The target is a DUF2524 domain-containing protein.

Target sequence: MATRQSIDEFIQKSTETLEFANEQFDLSSRQEHYNEEEFSKAQLMLENTVNELEKLKDVANDQQRERLDRARVQIQSLQNQMILGISYDNE

Starting nanobody binder, numbered sequentially along the chain: QVQLQESGGGLVQAGGSLRLSCTTSGRTSSFNALSWFRQAPGEEREFVGAINSGGDYTDYADSVKGRFTISRDNAKNTFYLQMNSLKTEDTAVYYCAAGNPLDIRDPEQYKYWGQGTQVTVSS

Backbone model:
Amino acid sequence: MATRQSIDEFIQKSTETLEFANEQFDLSSRQEHYNEEEFSKAQLMLENTVNELEKLKDVANDQQRERLDRARVQIQSLQNQMILGISYDNE
Amino acid sequence: QVQLQESGGGLVQAGGSLRLSCTTSGRTSSFNALSWFRQAPGEEREFVGAINSGGDYTDYADSVKGRFTISRDNAKNTFYLQMNSLKTEDTAVYYCAAGNPLDIRDPEQYKYWGQGTQVTVSS
Repeated sequence: MATRQSIDEFIQKSTETLEFANEQFDLSSRQEHYNEEEFSKAQLMLENTVNELEKLKDVANDQQRERLDRARVQIQSLQNQMILGISYDNE
Repeated sequence: QVQLQESGGGLVQAGGSLRLSCTTSGRTSSFNALSWFRQAPGEEREFVGAINSGGDYTDYADSVKGRFTISRDNAKNTFYLQMNSLKTEDTAVYYCAAGNPLDIRDPEQYKYWGQGTQVTVSS
């Protein structure tokens, strides 16, 4: 059962997943030190994070739901970049 | 190593406009979001606005919606805060921030920060 502290902990902990996935995407765009297995692992971790986020929304209050909605936008943006292979550094 | 540098702050009369710049050194592809925060004396740091790395999502605090616009230059190392219709309440030190926040409005989730640039709006 989610609490305000539990949702805050989820968001803080999940930033590490987002950092890892962004690192794997960055490596794939440069093709230096690219690891297809780690890239696939990052994609799976993002999917698992979205699934847990949706469960937490069921018990979140309005303010917590807004935080989770913003979190979903960030996760989905990276998932889309990873699927499409688009780098946003504009070089 | 990533560094952020704000510029463009200064004194402006109410109703005026000012454009802040944030120049990053290092790889911007390592960031998921770029944002502006501000802090007035004795206040907590306040979210102003942000753009994600995809450019497909922007978010603004209600207090600045319709007056402030975040944009990126095609040169990947600079993003801007265009501030129009400035009010005395906009007086603050403005900080740019970058990182991989899950909650784009949460200053605790941004890893890199500039040193700030003062904006002063006089009546």

Every structure here is a computed model, and every binding outcome is a prediction drawn from such models rather than a measurement.

## Round 1

The binder receives leucine in place of Phe31, which grazes target Asn22, and threonine in place of Ser53, which grazes target Gln81 and Tyr88. Is binding tighter, looser or the same?

Prediction: Tighter. Leu31 has no steady partner and Thr53 only brushes target Tyr88 and Asp89, but binder Arg27 gains a salt bridge to target Glu23, and binder Ser30 meets target Asp26. The benefit may therefore be indirect. This design becomes the parent sequence, the basis for further substitutions.

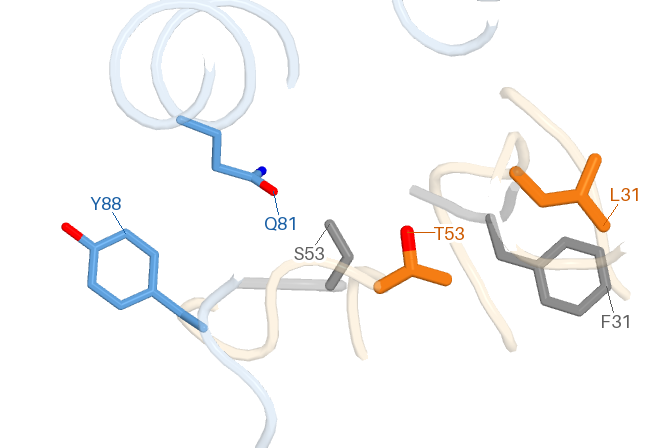
Threonine in place of Ser53 and leucine in place of Phe31, with old side chains gray, new ones orange, and target Gln81 and Tyr88 blue. Only one of the repeated predictions is pictured each time, with dashes for its possible hydrogen bonds; the text counts only contacts that most of the models share.

## Round 2

In the binder's CDR3 loop, Asn100 touches target Glu19 and hydrogen-bonds to Asn22, while Asp103 forms salt bridges with target Arg67 and Arg70. With leucine in place of Asn100 and tyrosine in place of Asp103, is the binder stronger or weaker?

Prediction: Far weaker. No reliable binding arrangement emerges. Losing the charge that pairs with two arginines is a plausible cause, though the substitutions are not separated.

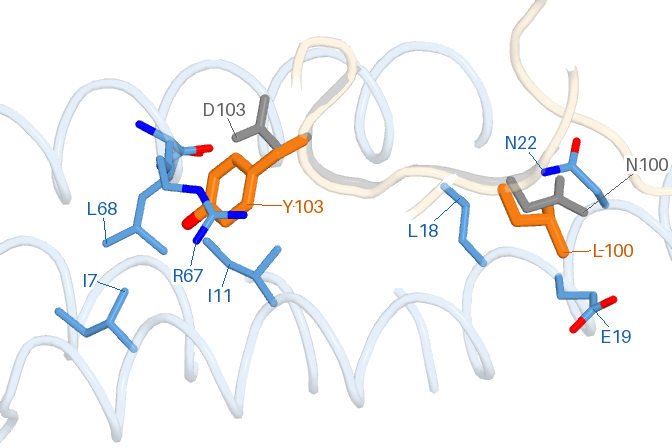
Leucine in place of Asn100 and tyrosine in place of Asp103, overlaid on the earlier pose, with target Glu19, Asn22 and Arg67.

## Round 3

Binder Asn100 contacts target Glu19 and Asn22, Pro101 skims target Thr15, Leu18 and Gln74, and Lys111 pairs with target Glu19. Does putting serine, leucine and aspartate in their respective places reduce affinity?

Prediction: Yes, affinity seems to decrease. Ser100 keeps the hydrogen bond and Leu101 still only skims, but the salt bridge disappears. Asp111 may also repel target Glu19.

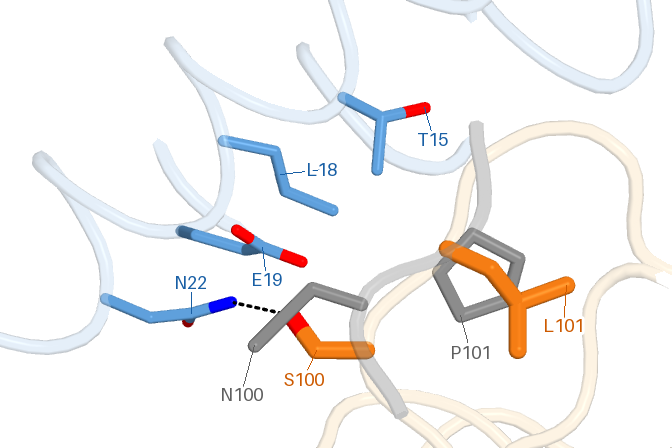
Serine in place of Asn100 and leucine in place of Pro101, with target Thr15, Leu18, Glu19 and Asn22.

## Round 4

Binder Leu31 lacks a steady contact, and Thr53 brushes target Tyr88 and Asp89. Does the binder stick better with phenylalanine in place of Leu31 and tryptophan in place of Thr53?

Prediction: No, binding worsens. Phe31 again grazes target Asn22 and Trp53 rests against target Tyr88, but binder Asn52 and Asp56 lose hydrogen bonds to target Ser77. The bulky tryptophan may displace their loop, CDR2.

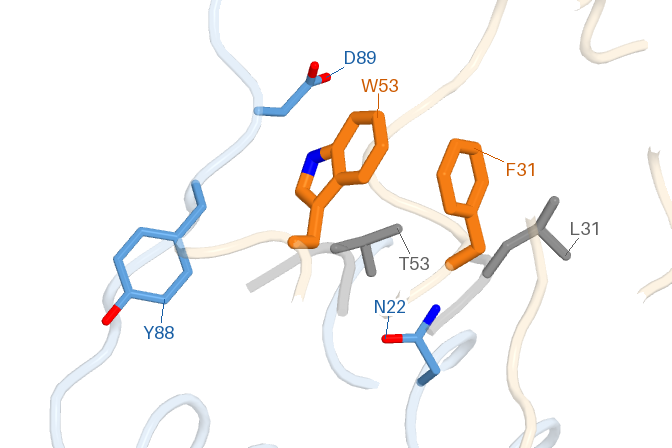
Tryptophan in place of Thr53 and phenylalanine in place of Leu31, with target Asn22, Tyr88 and Asp89.

## Round 5

Binder Pro101 lightly touches target Thr15, Leu18 and Gln74. Is valine in place of Pro101 likely to hurt the interaction?

Prediction: No, it should help. Val101 only grazes target Leu18 and Gln74, and some packing elsewhere is lost, so the contacts do not explain the gain. Val101 joins the parent sequence.

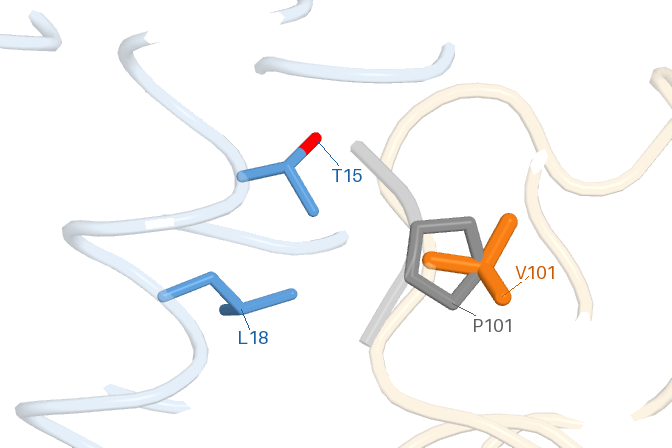
Valine in place of Pro101, with target Thr15 and Leu18.

## Round 6

In CDR1, binder Arg27 forms salt bridges with target Glu23 and Asp26 while lying near target Arg30. What is the verdict on glutamate in place of Arg27: tighter, looser or the same?

Prediction: Much looser. Glu27 finds no lasting partner, and hydrogen bonds to target Ser77 and Asn22 vanish elsewhere. The target's acidic patch probably repels the new negative charge.

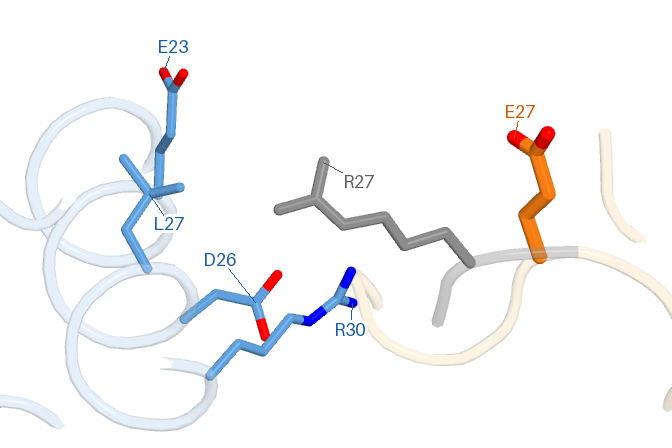
Glutamate in place of Arg27, with target Glu23, Asp26 and Arg30.

## Round 7

Binder Asn32 grazes target Leu18, Asn22 and Gln74, Gly54 grazes target Gln81 and Tyr88, and Asn100 contacts target Glu19 and Asn22. With phenylalanine, threonine and methionine in their respective places, is the binder stronger or weaker?

Prediction: Neither; it is comparable. Phe32 lies against target Gln74 and Leu78, Thr54 brushes target Ser77 and Gln81, and Met100 adds contact with target Leu18. Losing hydrogen bonds to target Ser77 and a salt bridge to target Arg70 may offset this packing. The parent sequence stays.

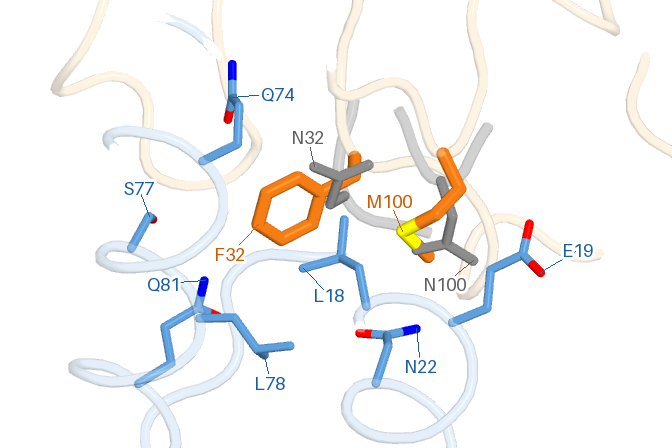
Methionine in place of Asn100 and phenylalanine in place of Asn32, with target Leu18, Glu19, Asn22, Gln74 and Leu78.

## Round 8

Binder Asn100 rests against target Glu19 and hydrogen-bonds to Asn22. Does proline in place of Asn100 reduce affinity?

Prediction: No, affinity seems steady. Pro100 keeps only the Glu19 contact, while binder Ser30 gains a backbone hydrogen bond to target Asn22, perhaps compensating. The parent sequence retains Asn100.

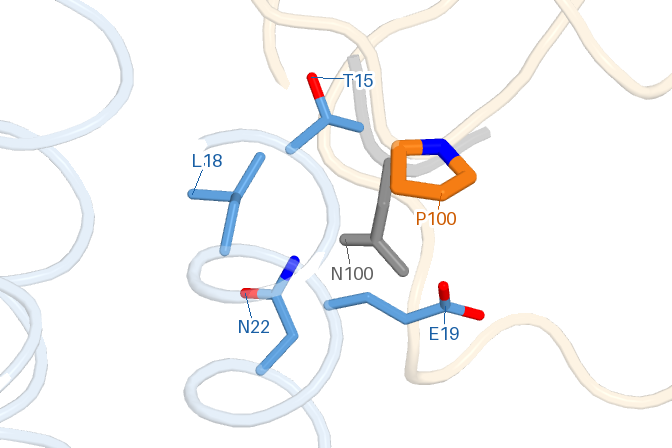
Proline in place of Asn100, with target Glu19 and Asn22.

## Round 9

Binder Ser30 touches target Asp26, Leu31 brushes target Asn22, and Asp103 pairs with target Arg67 and Arg70. Does the binder stick better with glutamate, histidine and tyrosine in their respective places?

Prediction: No, binding is far worse, with no dependable model of the complex. Tyr103, shared with round 2, is a likely cause, although Glu30 could also be repelled by target Asp26.

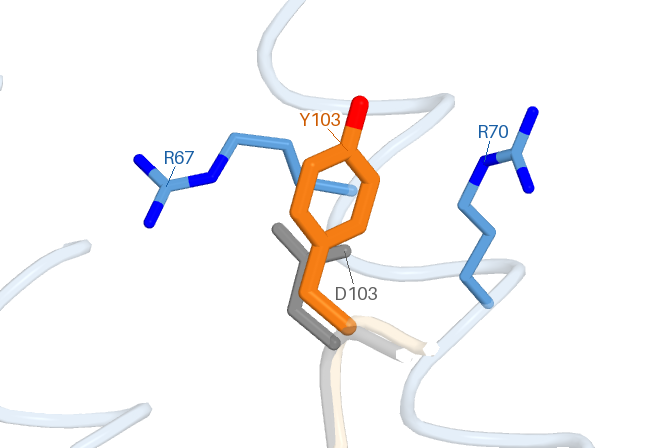
Tyrosine in place of Asp103, with target Arg67 and Arg70.

## Round 10

Binder Ser29 hydrogen-bonds to target Asp26, Ser30 leans on that same residue, and binder Ala33 has no steady partner. Are tyrosine in place of Ser29, arginine in place of Ser30 and valine in place of Ala33 likely to hurt the interaction?

Prediction: No, they should help. Tyr29 meets target Glu23, binder Arg30 lies against target Phe25, and Val33 reaches target Gln74. The added packing apparently outweighs losing binder Arg27's salt bridges and the one from binder Asp103 to target Arg70. All three enter the parent sequence.

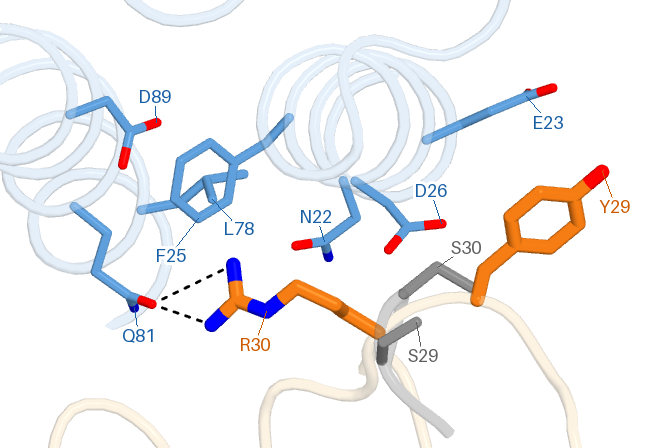
Arginine in place of Ser30 and tyrosine in place of Ser29, with target Glu23, Phe25 and Asp26.

## Round 11

Binder Leu102 nestles among target Ser14, Thr15, Leu18, Ala71, Gln74 and Ile75. Binder Asp103 touches target Ile11 and pairs with Arg67, and binder Arg105 lies against target Arg70. With tyrosine in place of Leu102, glutamate in place of Asp103 and serine in place of Arg105, is binding tighter, looser or the same?

Prediction: Much looser. The binder cannot be placed with confidence. Tyrosine may overfill the leucine's pocket, and the longer glutamate may misplace its charge, but neither effect is isolated.

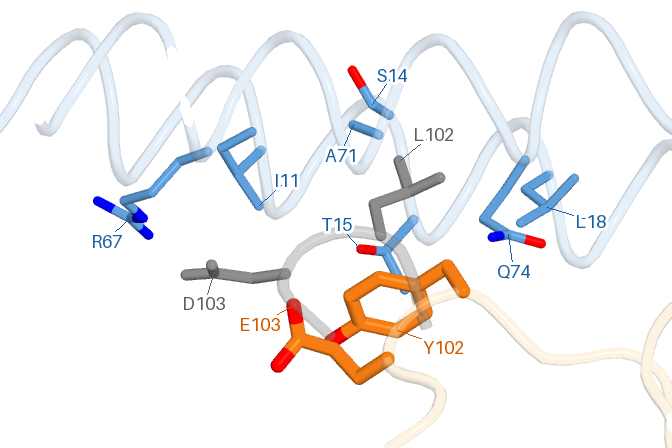
Tyrosine in place of Leu102 and glutamate in place of Asp103, with target Ile11, Leu18, Arg67 and Ala71.

## Round 12

Binder Val33 presses against target Gln74, to which binder Asn52 hydrogen-bonds. With serine in place of Val33 and histidine in place of Asn52, is the binder stronger or weaker?

Prediction: Far weaker. Both new residues hydrogen-bond to Gln74, and His52 also bonds to target Ser77, which binder Asp56 releases. The new bonds apparently cannot make up for valine's packing and the original bonding pattern.

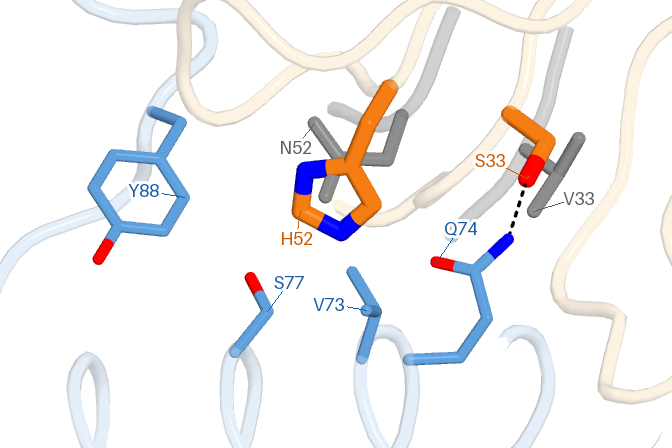
Histidine in place of Asn52 and serine in place of Val33, with target Gln74 and Ser77.

## Round 13

Binder Tyr29 rests on target Glu23. Does lysine in place of Tyr29 reduce affinity?

Prediction: No, affinity seems steady. Lys29 makes no lasting contact despite the nearby acids, while binder Arg30 picks up target Asp26. The tyrosine ring seems dispensable, though it stays in the parent sequence.

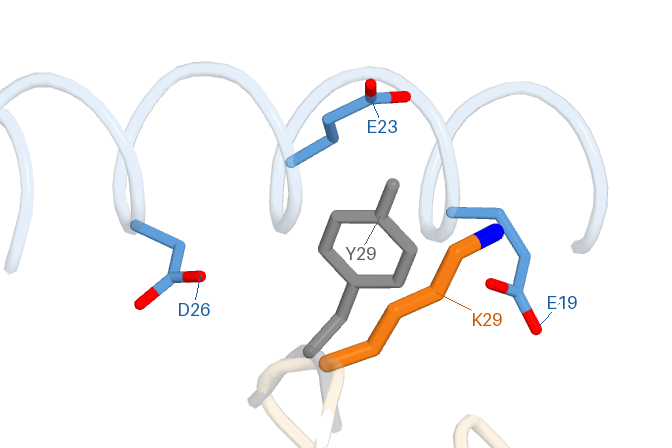
Lysine in place of Tyr29, with target Glu19, Glu23 and Asp26.

## Round 14

Binder Leu102 sits between target helices, touching Ser14, Thr15 and Leu18 on one side and Ala71, Gln74 and Ile75 on the other. Does proline in place of Leu102 make the binder stick better?

Prediction: No, binding is far worse. Pro102 gains target Ile11 but loses Gln74 and Ile75. Its compact ring probably cannot span the pocket and may constrain the loop.

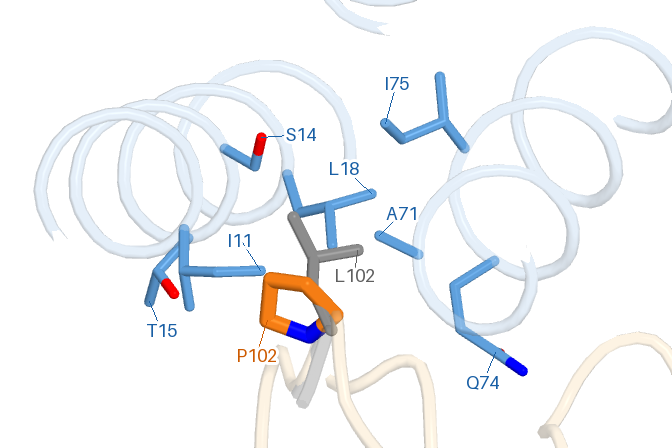
Proline in place of Leu102, with target Ile11, Leu18, Ala71, Gln74 and Ile75.

## Round 15

Binder Arg27 sits near the like-charged target Arg30, and binder Ile104 leans on target Arg70. Are aspartate in place of Arg27 and glutamate in place of Ile104 likely to hurt the interaction?

Prediction: Yes, probably severely. Asp27 has no steady partner, and Glu104 touches target Arg70 without forming a salt bridge. As in round 6, the target's acidic patch may repel an acid at position 27, though losing the nonpolar isoleucine could also matter.

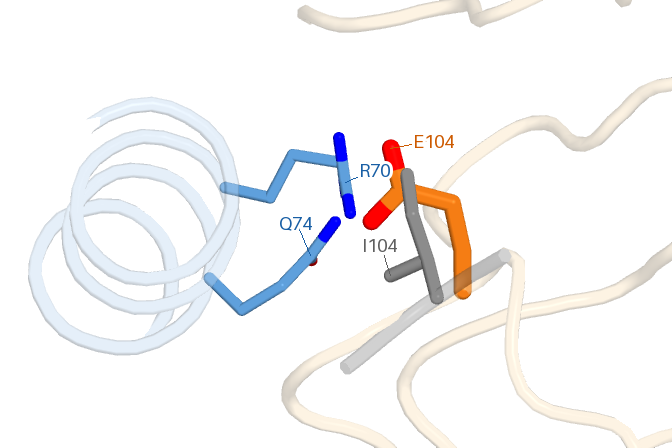
Glutamate in place of Ile104, with target Arg70 and Gln74.

## Round 16

Binder Tyr57 contacts target Val73, and binder Arg105 lies against target Arg70 despite their like charges. With tryptophan in place of both, is binding tighter, looser or the same?

Prediction: Looser. Trp57 touches target Val73 and Gln74, and Trp105 keeps the contact with target Arg70 without the repulsion. These contacts leave the decline unexplained.

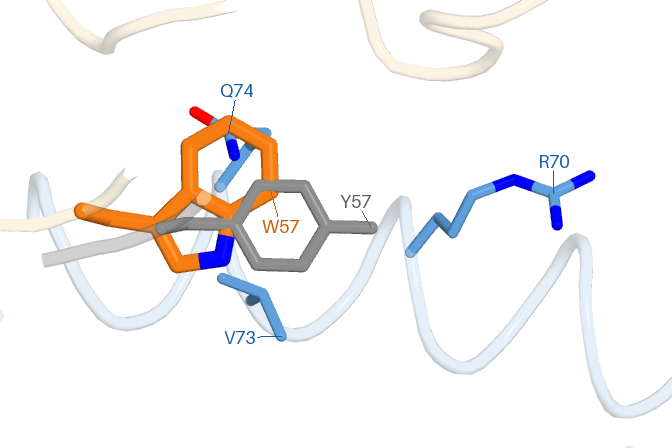
Tryptophan in place of Tyr57, with target Arg70, Val73 and Gln74.

## Round 17

Binder Asp103 touches target Ile11 and forms a salt bridge with Arg67. Does glycine in place of Asp103 reduce affinity?

Prediction: Yes, affinity seems to fall sharply. Gly103 hardly reaches Ile11, and the salt bridge is gone. This lone substitution suggests that the aspartate's well-placed charge anchors the loop.

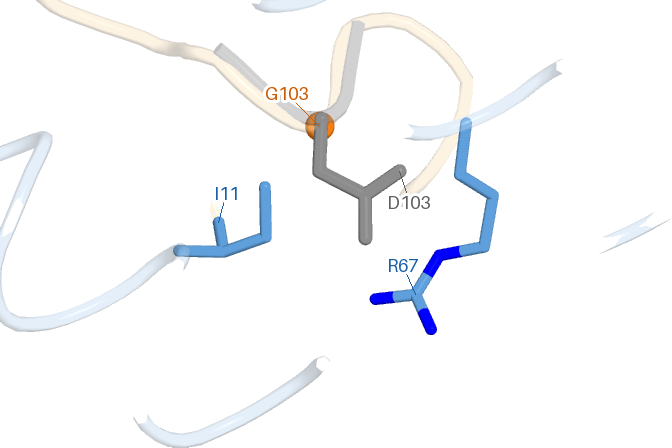
Glycine in place of Asp103, with target Ile11 and Arg67.

## Round 18

Binder Asn52 hydrogen-bonds to target Gln74, and binder Tyr57 rests on target Val73. Does the binder stick better with tyrosine in place of Asn52 and phenylalanine in place of Tyr57?

Prediction: No, binding is much worse. Tyr52 lies against target Val73 and Gln74, Phe57 has no steady contact, and binder Asp56 loses its bond to target Ser77. As in round 12, a ring at position 52 may unsettle CDR2.

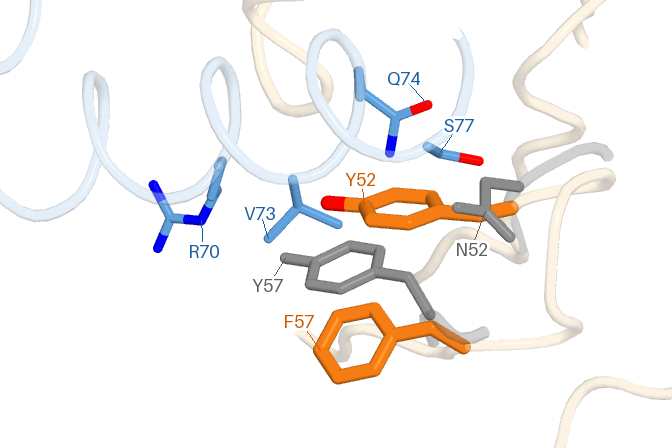
Tyrosine in place of Asn52 and phenylalanine in place of Tyr57, with target Val73, Gln74 and Ser77.

## What the predictions favor

The best design comes from round 10 and carries Tyr29, Arg30, Leu31, Val33, Thr53 and Val101. It is predicted to bind far better than the starting nanobody, through a confidently modeled interface.

Final sequence: QVQLQESGGGLVQAGGSLRLSCTTSGRTYRLNVLSWFRQAPGEEREFVGAINTGGDYTDYADSVKGRFTISRDNAKNTFYLQMNSLKTEDTAVYYCAAGNVLDIRDPEQYKYWGQGTQVTVSS

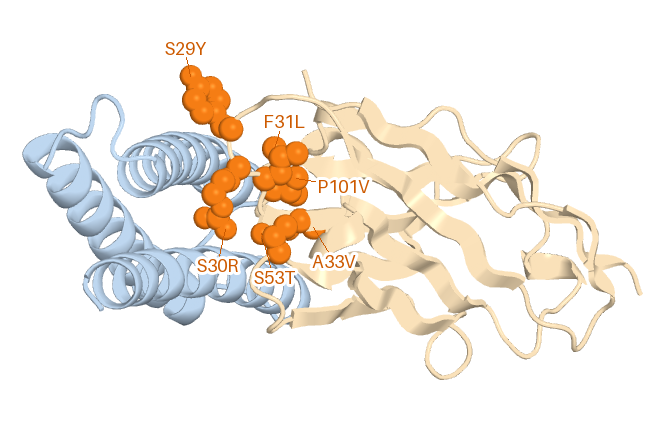
The final complex, with the target pale blue, the binder pale orange, and side chains that differ from the start as orange spheres.

The predictions most clearly favor two CDR3 anchors: a leucine at 102 that fills the pocket between target helices, and an aspartate at 103 that pairs with target Arg67. Beside them, valine is preferred to proline at 101, Ile104 rests on target Arg70, and position 100 can do without its hydrogen bond.

In CDR2, they favor keeping the small polar Asn52 and Asp56, which bond to target Gln74 and Ser77, and Tyr57 against target Val73. Binder Asp59 also supplies a salt bridge to target Arg70. In CDR1, they favor the combined packing of Tyr29, Arg30 and Val33 against target Glu23, Phe25 and Gln74, although lysine serves about as well at 29.

They argue against an acid at binder position 27 and against replacing Leu102 or Asp103. Added bulk at 52, 53 or 57 also looks unfavorable, though that evidence comes only from combined substitutions.